# Reshaping a nanobody interface against CarD

The target is CarD from Alphaproteobacteria, a transcription factor that binds RNA polymerase. The site is a largely helical surface bordered by strands and loops, where hydrophobic patches lie among polar and charged side chains.

Target sequence: MVKKKVANLKFNKGDYVVYPSYGPGKILAIKKEIINGKRIQILIISINEKVVLRVPVEKIKSLGLRKLSTTNRLNDAITILKSKSKKKRKTMWSRRAQEYEAKILSGNLVSIAEVLKELYKKDSFDEASFSEKQIYSNALDRLARELAAMKKLDKETAAKELENILKSAA

Starting nanobody (VHH): EVQLVESGGGLVQPGGSLTLSCAASGSNLIFPAMAWYRQAPGKKRELVAGILILGSKHYADSVKGRFTISRDNAKNSVYLQMNSLRAEDTAVYYCAVRLLTNLIKDHWGQGTLVTVSS

Folding the sequences together gives this model.
């Protein structure tokens, strides 16, 4: 079962869109504006009801805006969460933190799941630094928000489901 | 724009208690982490307590067992119950959140003064 998919990043009012560095948002409107004498279309995107982004349509591809992930992509991320815990990395925390933050900001579900899996500590999470806990919580929030949008769940329920998966696989 | 409003500070005697409150903008926002920091005169700002998206808590050693952090996601609020207060707890207390986005910024409230004095 392979259909050749035409890459078409057309978005409409009411659609979900994922802005990699911000996460999933909902398109509130598409407005026409004149900027420097040119008529352009601008997406008005609500990320967290308090963050509203204005994205010119011609910037969609260069900014990496995408539709919600497919079920297959979500399953790939869940497989990472279910995998066996890897041995502790010996890289300095500051470099690991930068790497983790970059993965979260990428918006790639598999990359974000990797961050969650590497940082989850069933027996010793209380001993982690607050910096480490903050990164974990941001990764959980980002993956949970997209799962919630895909499954039409509230965000807290989605976060609990993800953490339960991590807990069961540890 | 994220706005944080702290309340509950004041003058209290040693051994006393106070509850600090912080309301964040927007009733539907769930921040991945919310925290209380404090800054005493002449000292650097330090973490007091933090609470994560699903309720896990983190405390500085100096306040463990005396302070309790909690959050109410429906109200987008974070609380700090401070018991057995000591003179060294005197500081301006700040509510803070960090959003890891393209606009990665710590967002701080204006602060609320807690004075522990006889």
């Amino acid at each position: 079962m392979v259909k050749k998919k035409v890459a078409n990043l057309k978005f409409n009012k009411g659609d979900y869109v994922v802005y990699p560095s911000y996460g999933p948002g909902k398109i509130l409107a598409i407005k026409k504006e004149i900027i420097n004498g040119k008529r352009i279309q601008i997406l008005i995107i609500s990320i967290n009801e308090k963050v509203v982004l204005r994205v010119p349509v011609e910037k969609i591809k260069s900014l990496g805006l995408r539709k919600l992930s497919t079920t297959n992509r979500l399953n790939d991320a869940i497989t990472i969460l279910k995998s066996k815990s890897k041995k502790k990395r010996k890289t300095m925390w500051s470099r690991r933190a930068q790497e983790y933050e970059a993965k979260i900001l990428s918006g790639n579900l598999v990359s974000i799941a990797e961050v969650l899996k590497e940082l989850y500590k069933k027996d010793s999470f209380d001993e982690a630094s607050f910096s480490e806990k903050q990164i974990y919580s941001n990764a959980l929030d980002r993956l949970a928000r997209e799962l919630a949008a895909m499954k039409k769940l509230d965000k807290e329920t989605a976060a609990k489901e993800l953490e339960n998966i991590l807990k069961s696989a540890a | 724009e994220v706005q944080l409003v702290e309340s509950g500070g004041g003058l209290v005697q040693p051994g006393g208690s106070l509850t600090l409150s912080c309301a964040a903008s927007g009733s539907n926002l769930i921040f991945p982490a919310m925290a209380w920091y404090r800054q005493a005169p002449g000292k650097k700002r330090e973490l007091v307590a933090g609470i994560l998206i699903l309720g896990s808590k983190h405390y500085a050693d100096s306040v463990k067992g005396r302070f309790t952090i909690s959050r109410d996601n429906a109200k987008n609020s974070v609380y700090l119950q401070m018991n057995s207060l000591r003179a060294e707890d005197t500081a301006v207390y700040y509510c803070a959140v960090r959003l890891l986005t393209n606009l990665i910024k710590d967002h701080w409230g204006q602060g609320t003064l807690v004075t522990v004095s006889s």

Numbering runs sequentially along each chain and follows no antibody scheme. All structures and binding effects here are computed estimates that only experiments could confirm.

In the starting model, the nanobody's CDR2 lies against the target helix running from F130 past D141. CDR1 reaches target N48, E49 and K50, while CDR3 meets Y22, E101, I104 and L105. Each variant is built on the working design, the best so far, and compared with it.

## 1. L52N/L54N

L52N/L54N brings a large predicted loss. Binder L52 originally rests against target F125, K133 and S137, and binder L54 against L140, A159, K160 and E163. Asparagine is about leucine's size but polar, so it probably covers these surfaces poorly. The model finds no reliable placement for the variant, so its new contacts are unknown.

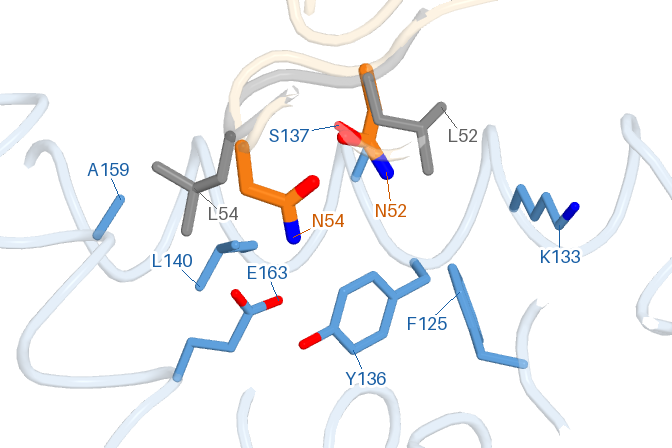
L52N/L54N laid onto the starting pose, with old side chains gray, new ones orange and target residues, including F125, K133 and L140, blue. Dashes in these pictures mark polar contacts in a single prediction; a bond that most other predictions lack is treated as absent in the text.

## 2. L29Q/R98L

With L29Q/R98L, predicted binding is much weaker. Binder L29 had leaned on target N48 and K50, while binder R98 only grazed Q134 and N138. The variant has no dependable pose, and those modest contacts do not readily explain so large an effect.

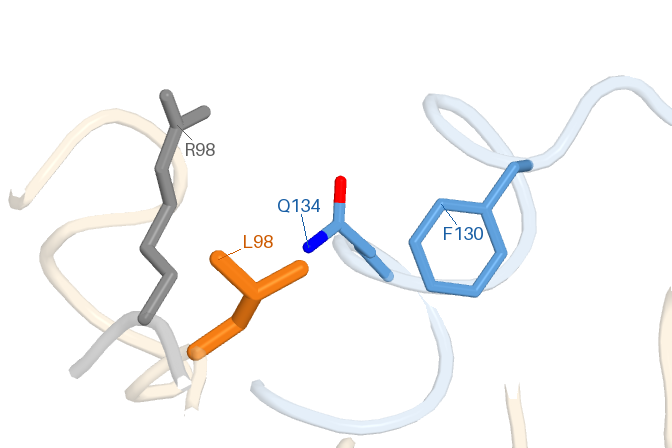
R98L superimposed on the starting pose, near target F130 and Q134.

## 3. H58D/R98H/L103W

H58D/R98H/L103W comes out far behind in the prediction. Binder H58 had hydrogen-bonded to target K133 and lain against S129 and F130. Aspartate might pair with the lysine, but it lacks a ring to cover the phenylalanine. Binder L103 had no consistent contact and R98 only a marginal one, yet with the docking unresolved, any of the mutations could be responsible.

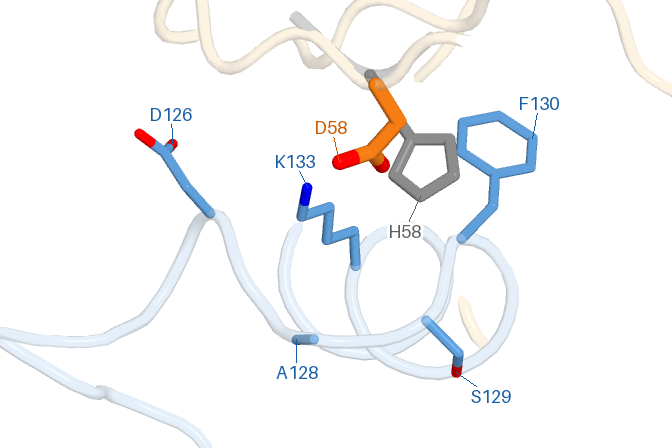
H58D overlaid on the starting pose, beside target S129, F130 and K133.

## 4. N28G/L52Y/I104L

N28G/L52Y/I104L gives a predicted gain and becomes the working design. Binder Y52 keeps the leucine's contacts with target K133 and S137 and exchanges F125 for F130 and Q134, where a broad ring plausibly fits the helix better. Binder residue 104 moves from target L105 to A97, Q98 and E101. Binder G28 gives up the hydrogen bond to target E49 and just brushes V51.

The whole pose shifts. Binder I30 now meets target I47 and V51, and binder A33 meets Q134, while binder P32 lets go of S137 and D141. In this arrangement the binder's L103 joins the interface and its R98 hydrogen-bonds to target Q134. No single mutation can take the credit.

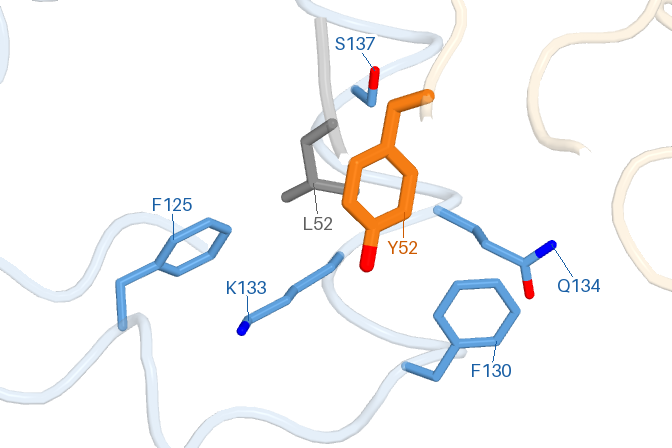
L52Y among target F125, F130, K133, Q134 and S137.

## 5. Y52L/T101S/D106K

Predicted binding is reduced by Y52L/T101S/D106K. Leucine at binder position 52 still touches target F130, K133 and Q134 but misses S137. Binder S101 keeps target Y22 and loses S21, and position 106 stays out of steady contact. Hydrogen bonds from binder R98 to target Q134 and from the binder's L100 backbone to target R142 also disappear, suggesting a generally looser fit.

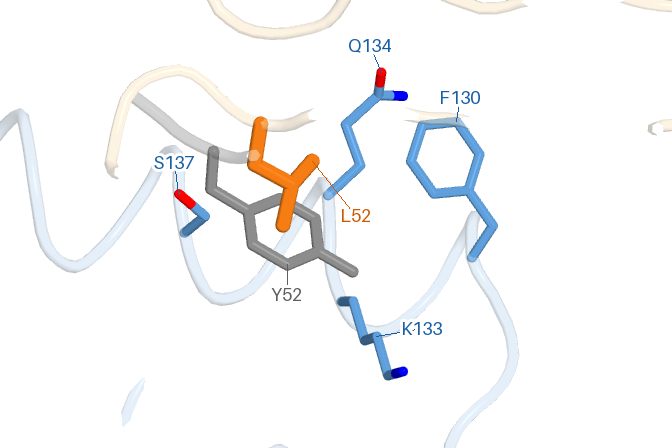
Y52L beside target F130, K133, Q134 and S137.

## 6. L29I/I30L

L29I/I30L is far less likely to bind, by the model. Binder L29 had only skimmed target K50 and V51, but binder I30 was nestled against I47, N48 and V51. The swaps preserve size and hydrophobicity, yet no convincing pose remains. Side-chain branching may matter here, for either the fit or the loop's shape.

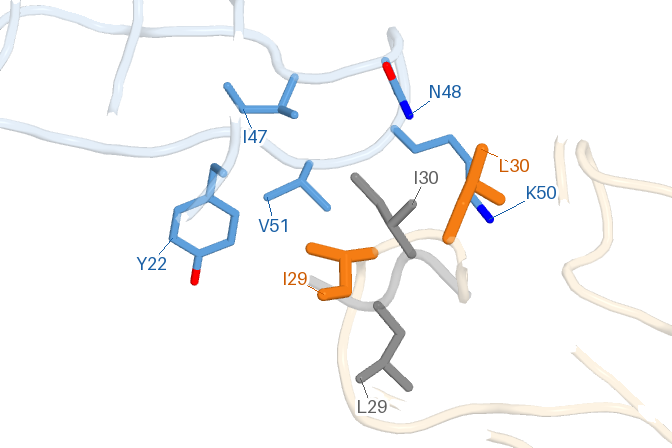
L29I/I30L laid onto the working design's pose, near target I47, N48, K50 and V51.

## 7. I30L/T101D

For I30L/T101D, the predicted loss is large. Binder position 30 again changes shape against target I47 and V51, and binder T101, which lay against S21 and Y22, acquires a charge that may be costly to shield from water. The model cannot place the variant reliably. The recurrence of I30L casts suspicion on it without isolating it.

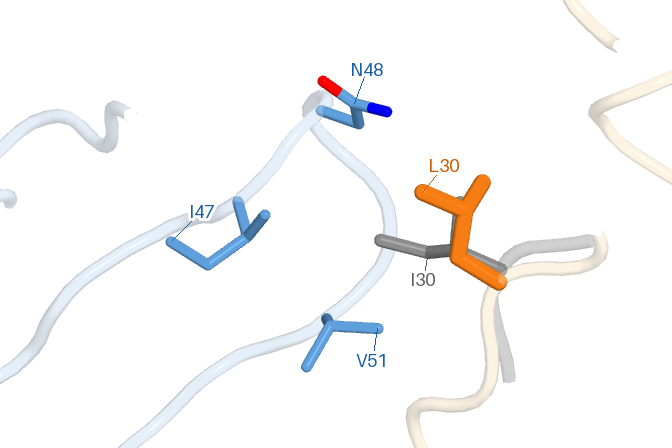
I30L overlaid on the working design's pose, with target I47, N48 and V51.

## 8. P32Y/L54V/L103N

P32Y/L54V/L103N leaves predicted binding much weaker, with no settled pose. Binder P32 sat against target N138, where tyrosine may be too bulky. Valine shortens binder L54, which reached target L140, D141 and K155. Asparagine could keep binder L103's backbone hydrogen bond to target E101, but would probably suit the neighbouring target I104 less well.

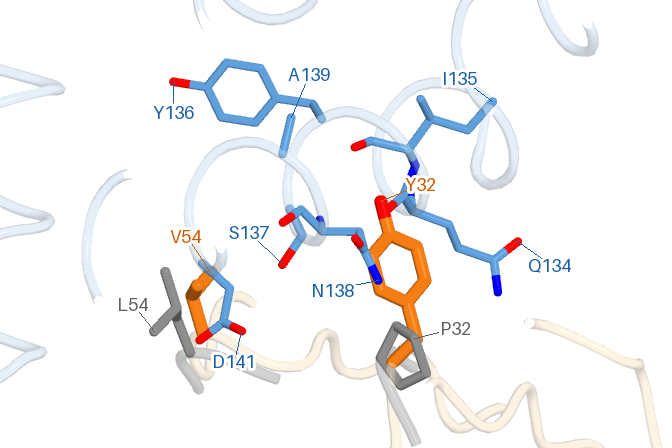
P32Y and L54V superimposed on the working design's pose, near target Q134, S137, N138 and D141.

## 9. I53L/H58F/L100N

The prediction puts I53L/H58F/L100N far behind. Binder I53 had rested on target D141, and binder L100 against Y22 and R142, where a polar amide may be a poor substitute. Phenylalanine retains a ring at binder position 58 but cannot make histidine's hydrogen bond to target K133. Without a trustworthy pose, these remain possible causes only.

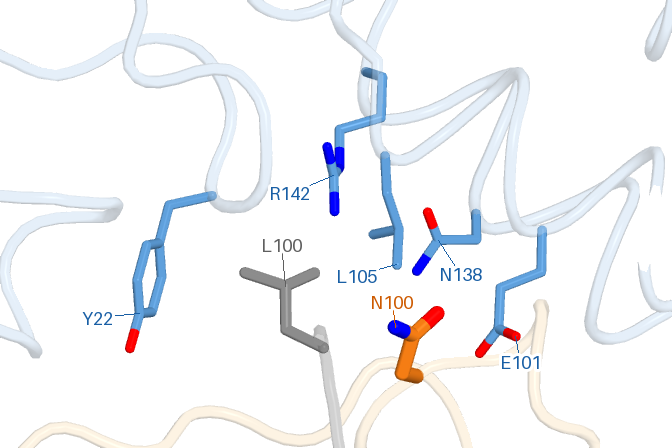
L100N laid onto the working design's pose, near target Y22, N138 and R142.

## 10. I30M/P32Y/L54N

I30M/P32Y/L54N sharply reduces predicted binding, and the docking becomes uncertain. Flexible methionine replaces the branched side chain facing target I47 and V51, tyrosine again may crowd target N138, and asparagine removes the hydrophobic partner of target L140. Each is a plausible cost.

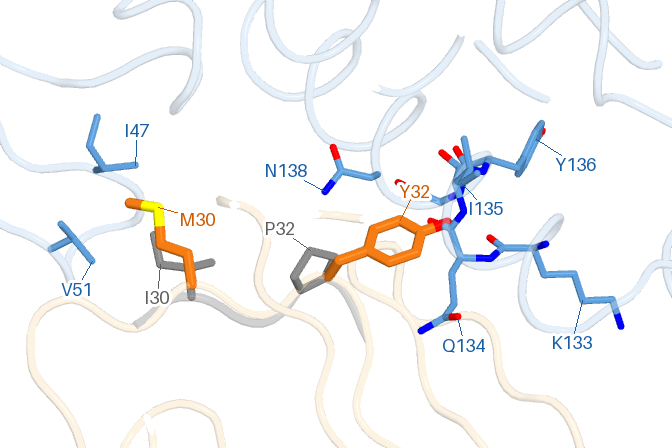
I30M and P32Y overlaid on the working design's pose, with target I47, V51, Q134 and N138.

## 11. Y52L/T101S/D106Q

Y52L/T101S/D106Q comes out behind in the prediction. As in variant 5, the smaller side chains lose target S137 and S21, and binder R98 loses its hydrogen bond to Q134. Binder L54 also leaves target K155, while binder H58 trades packing against K133 for S129. Lysine and glutamine at binder position 106 fare alike and neither holds a contact, which points toward Y52L/T101S, although removing the aspartate could matter too.

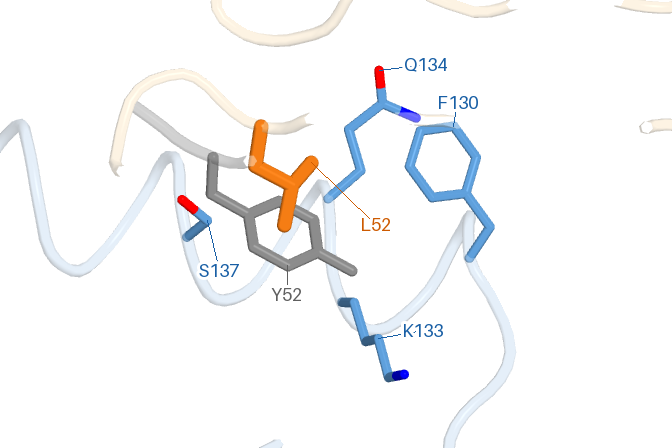
Y52L with target F130, K133, Q134 and S137 around it.

## 12. I53R/R98H/T101L

By the model, I53R/R98H/T101L is much less likely to bind. Binder I53 lay against target D141, so arginine might seem to offer a salt bridge, but no credible pose emerges to support one. Histidine may be too short to keep binder R98's hydrogen bond to target Q134, and leucine adds bulk beside target S21 and Y22.

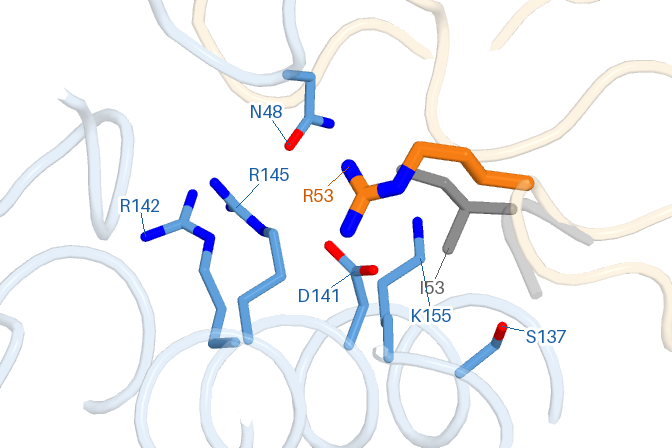
I53R superimposed on the working design's pose, near target D141, R142, R145 and K155.

## 13. L29I/R98T

L29I/R98T produces a large predicted loss and no well-defined complex. Binder L29 had only a glancing contact with target K50 and V51, whereas binder R98 hydrogen-bonded to Q134, probably beyond threonine's reach. That makes R98T the natural suspect, but L29I also appeared in variant 6 and cannot be cleared.

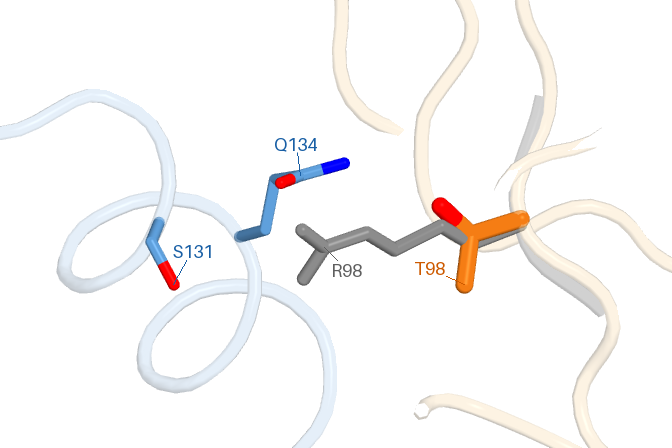
R98T laid onto the working design's pose, beside target S131 and Q134.

## 14. L54K/L103N

With L54K/L103N, predicted binding is greatly reduced. The binder loses leucines that covered target L140 and I104, and the model no longer settles on a placement. Lysine at binder position 54 could in principle pair with target D141, but it would also approach the like charge of target K155.

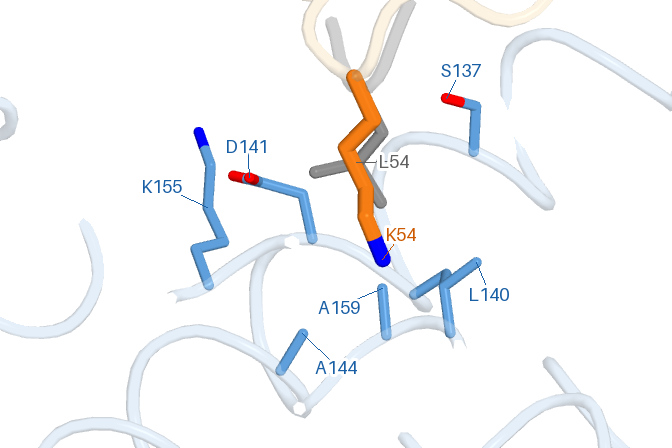
L54K overlaid on the working design's pose, near target L140, D141 and K155.

## 15. L100S/L103N

L100S/L103N falls far behind in the prediction, its pose undetermined. Binder L100 had covered target Y22 and R142, and binder L103 had covered E101, I104 and N138. Their hydrogen bonds used backbone atoms, which the replacements retain, so the loss of nonpolar bulk from CDR3 is the likelier explanation.

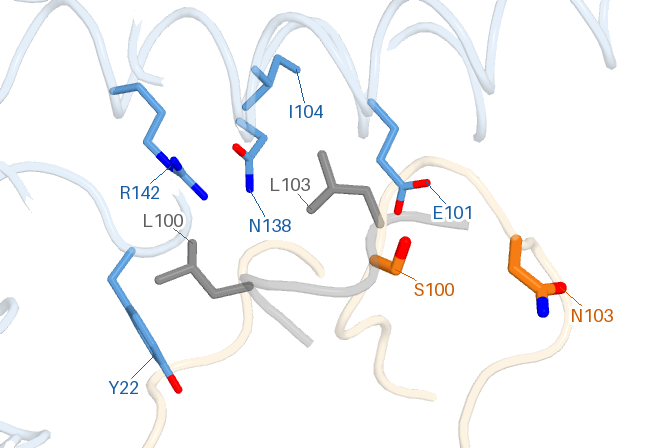
L100S/L103N superimposed on the working design's pose, with target Y22, E101, I104, N138 and R142.

## 16. G28T/Y52L/R98S

G28T/Y52L/R98S makes predicted binding far weaker. It removes both the binder's ring against target F130 and S137 and its arginine bonded to Q134. Threonine may also restrict the loop at binder G28, which scarcely reached target V51. No reliable structure is available to separate these effects.

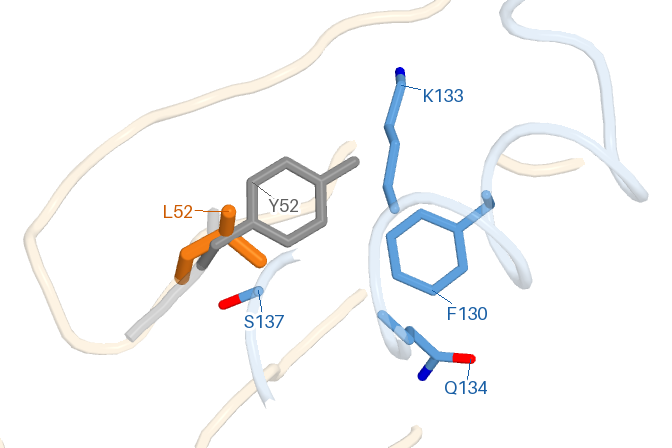
Y52L near target F130, K133, Q134 and S137.

## 17. P32S/K57T

P32S/K57T yields a large predicted gain and becomes the working design. Where binder P32 simply rested against target N138, serine hydrogen-bonds to Q134 and N138. Binder I53 adds contact with target S137, and the binder's L103 backbone bonds to Q134, though binder L100 no longer lies against R142.

Binder position 57 has no consistent target contact before or after. The likely reading is that a small polar residue at 32 satisfies the target's amides without the crowding tyrosine may cause, but a contribution from K57T is not excluded.

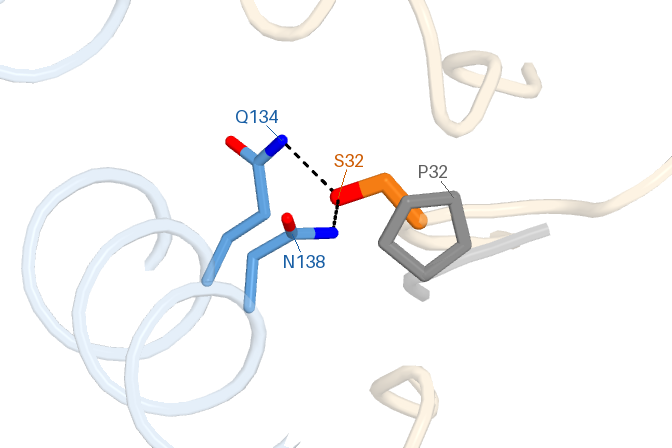
P32S beside target Q134 and N138.

## The best design and what CarD favors

The best design carries N28G/P32S/L52Y/K57T/I104L, from variants 4 and 17. Its predicted binding is much stronger than the starting nanobody's, and its interface is modelled with confidence.

Final sequence: EVQLVESGGGLVQPGGSLTLSCAASGSGLIFSAMAWYRQAPGKKRELVAGIYILGSTHYADSVKGRFTISRDNAKNSVYLQMNSLRAEDTAVYYCAVRLLTNLLKDHWGQGTLVTVSS

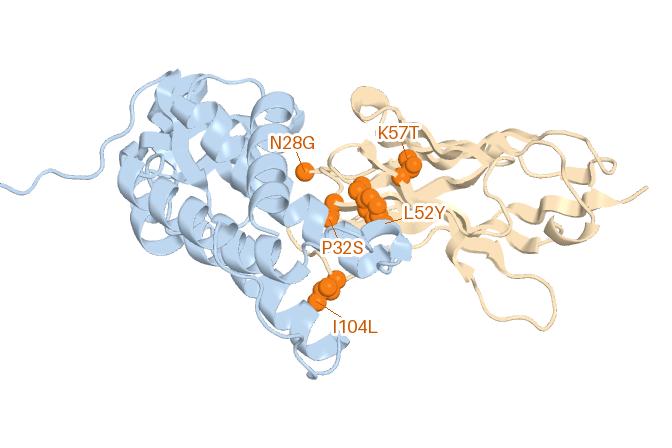
The whole final complex, with CarD pale blue, the nanobody pale orange and side chains that differ from the start as orange spheres.

The predictions favor a polar centre matched to target Q134 and N138: a small hydrogen-bonding serine at binder position 32, a long arginine at 98, and the backbone of 103. Beside it, they favor rings that can also hydrogen-bond, with binder Y52 bonding to the backbone of target F130 and binder H58 to K133. The binder's L29 and framework N73 and N76 add hydrogen bonds to target K50.

Around that centre, the model prefers aliphatic side chains: binder I30 on target I47 and V51, I53 on S137 and D141, L54 on L140, L100 on Y22, and L103 and L104 along the helix bearing E101. A compact threonine at binder position 101 covers target S21 and Y22.

The predictions argue against polar replacements for the binder's leucines at 54, 100 and 103, a bulky ring at 32, reshaping I30, and shortening Y52 or R98. Because every variant combines mutations, these preferences are inferred from recurring patterns and modelled contacts.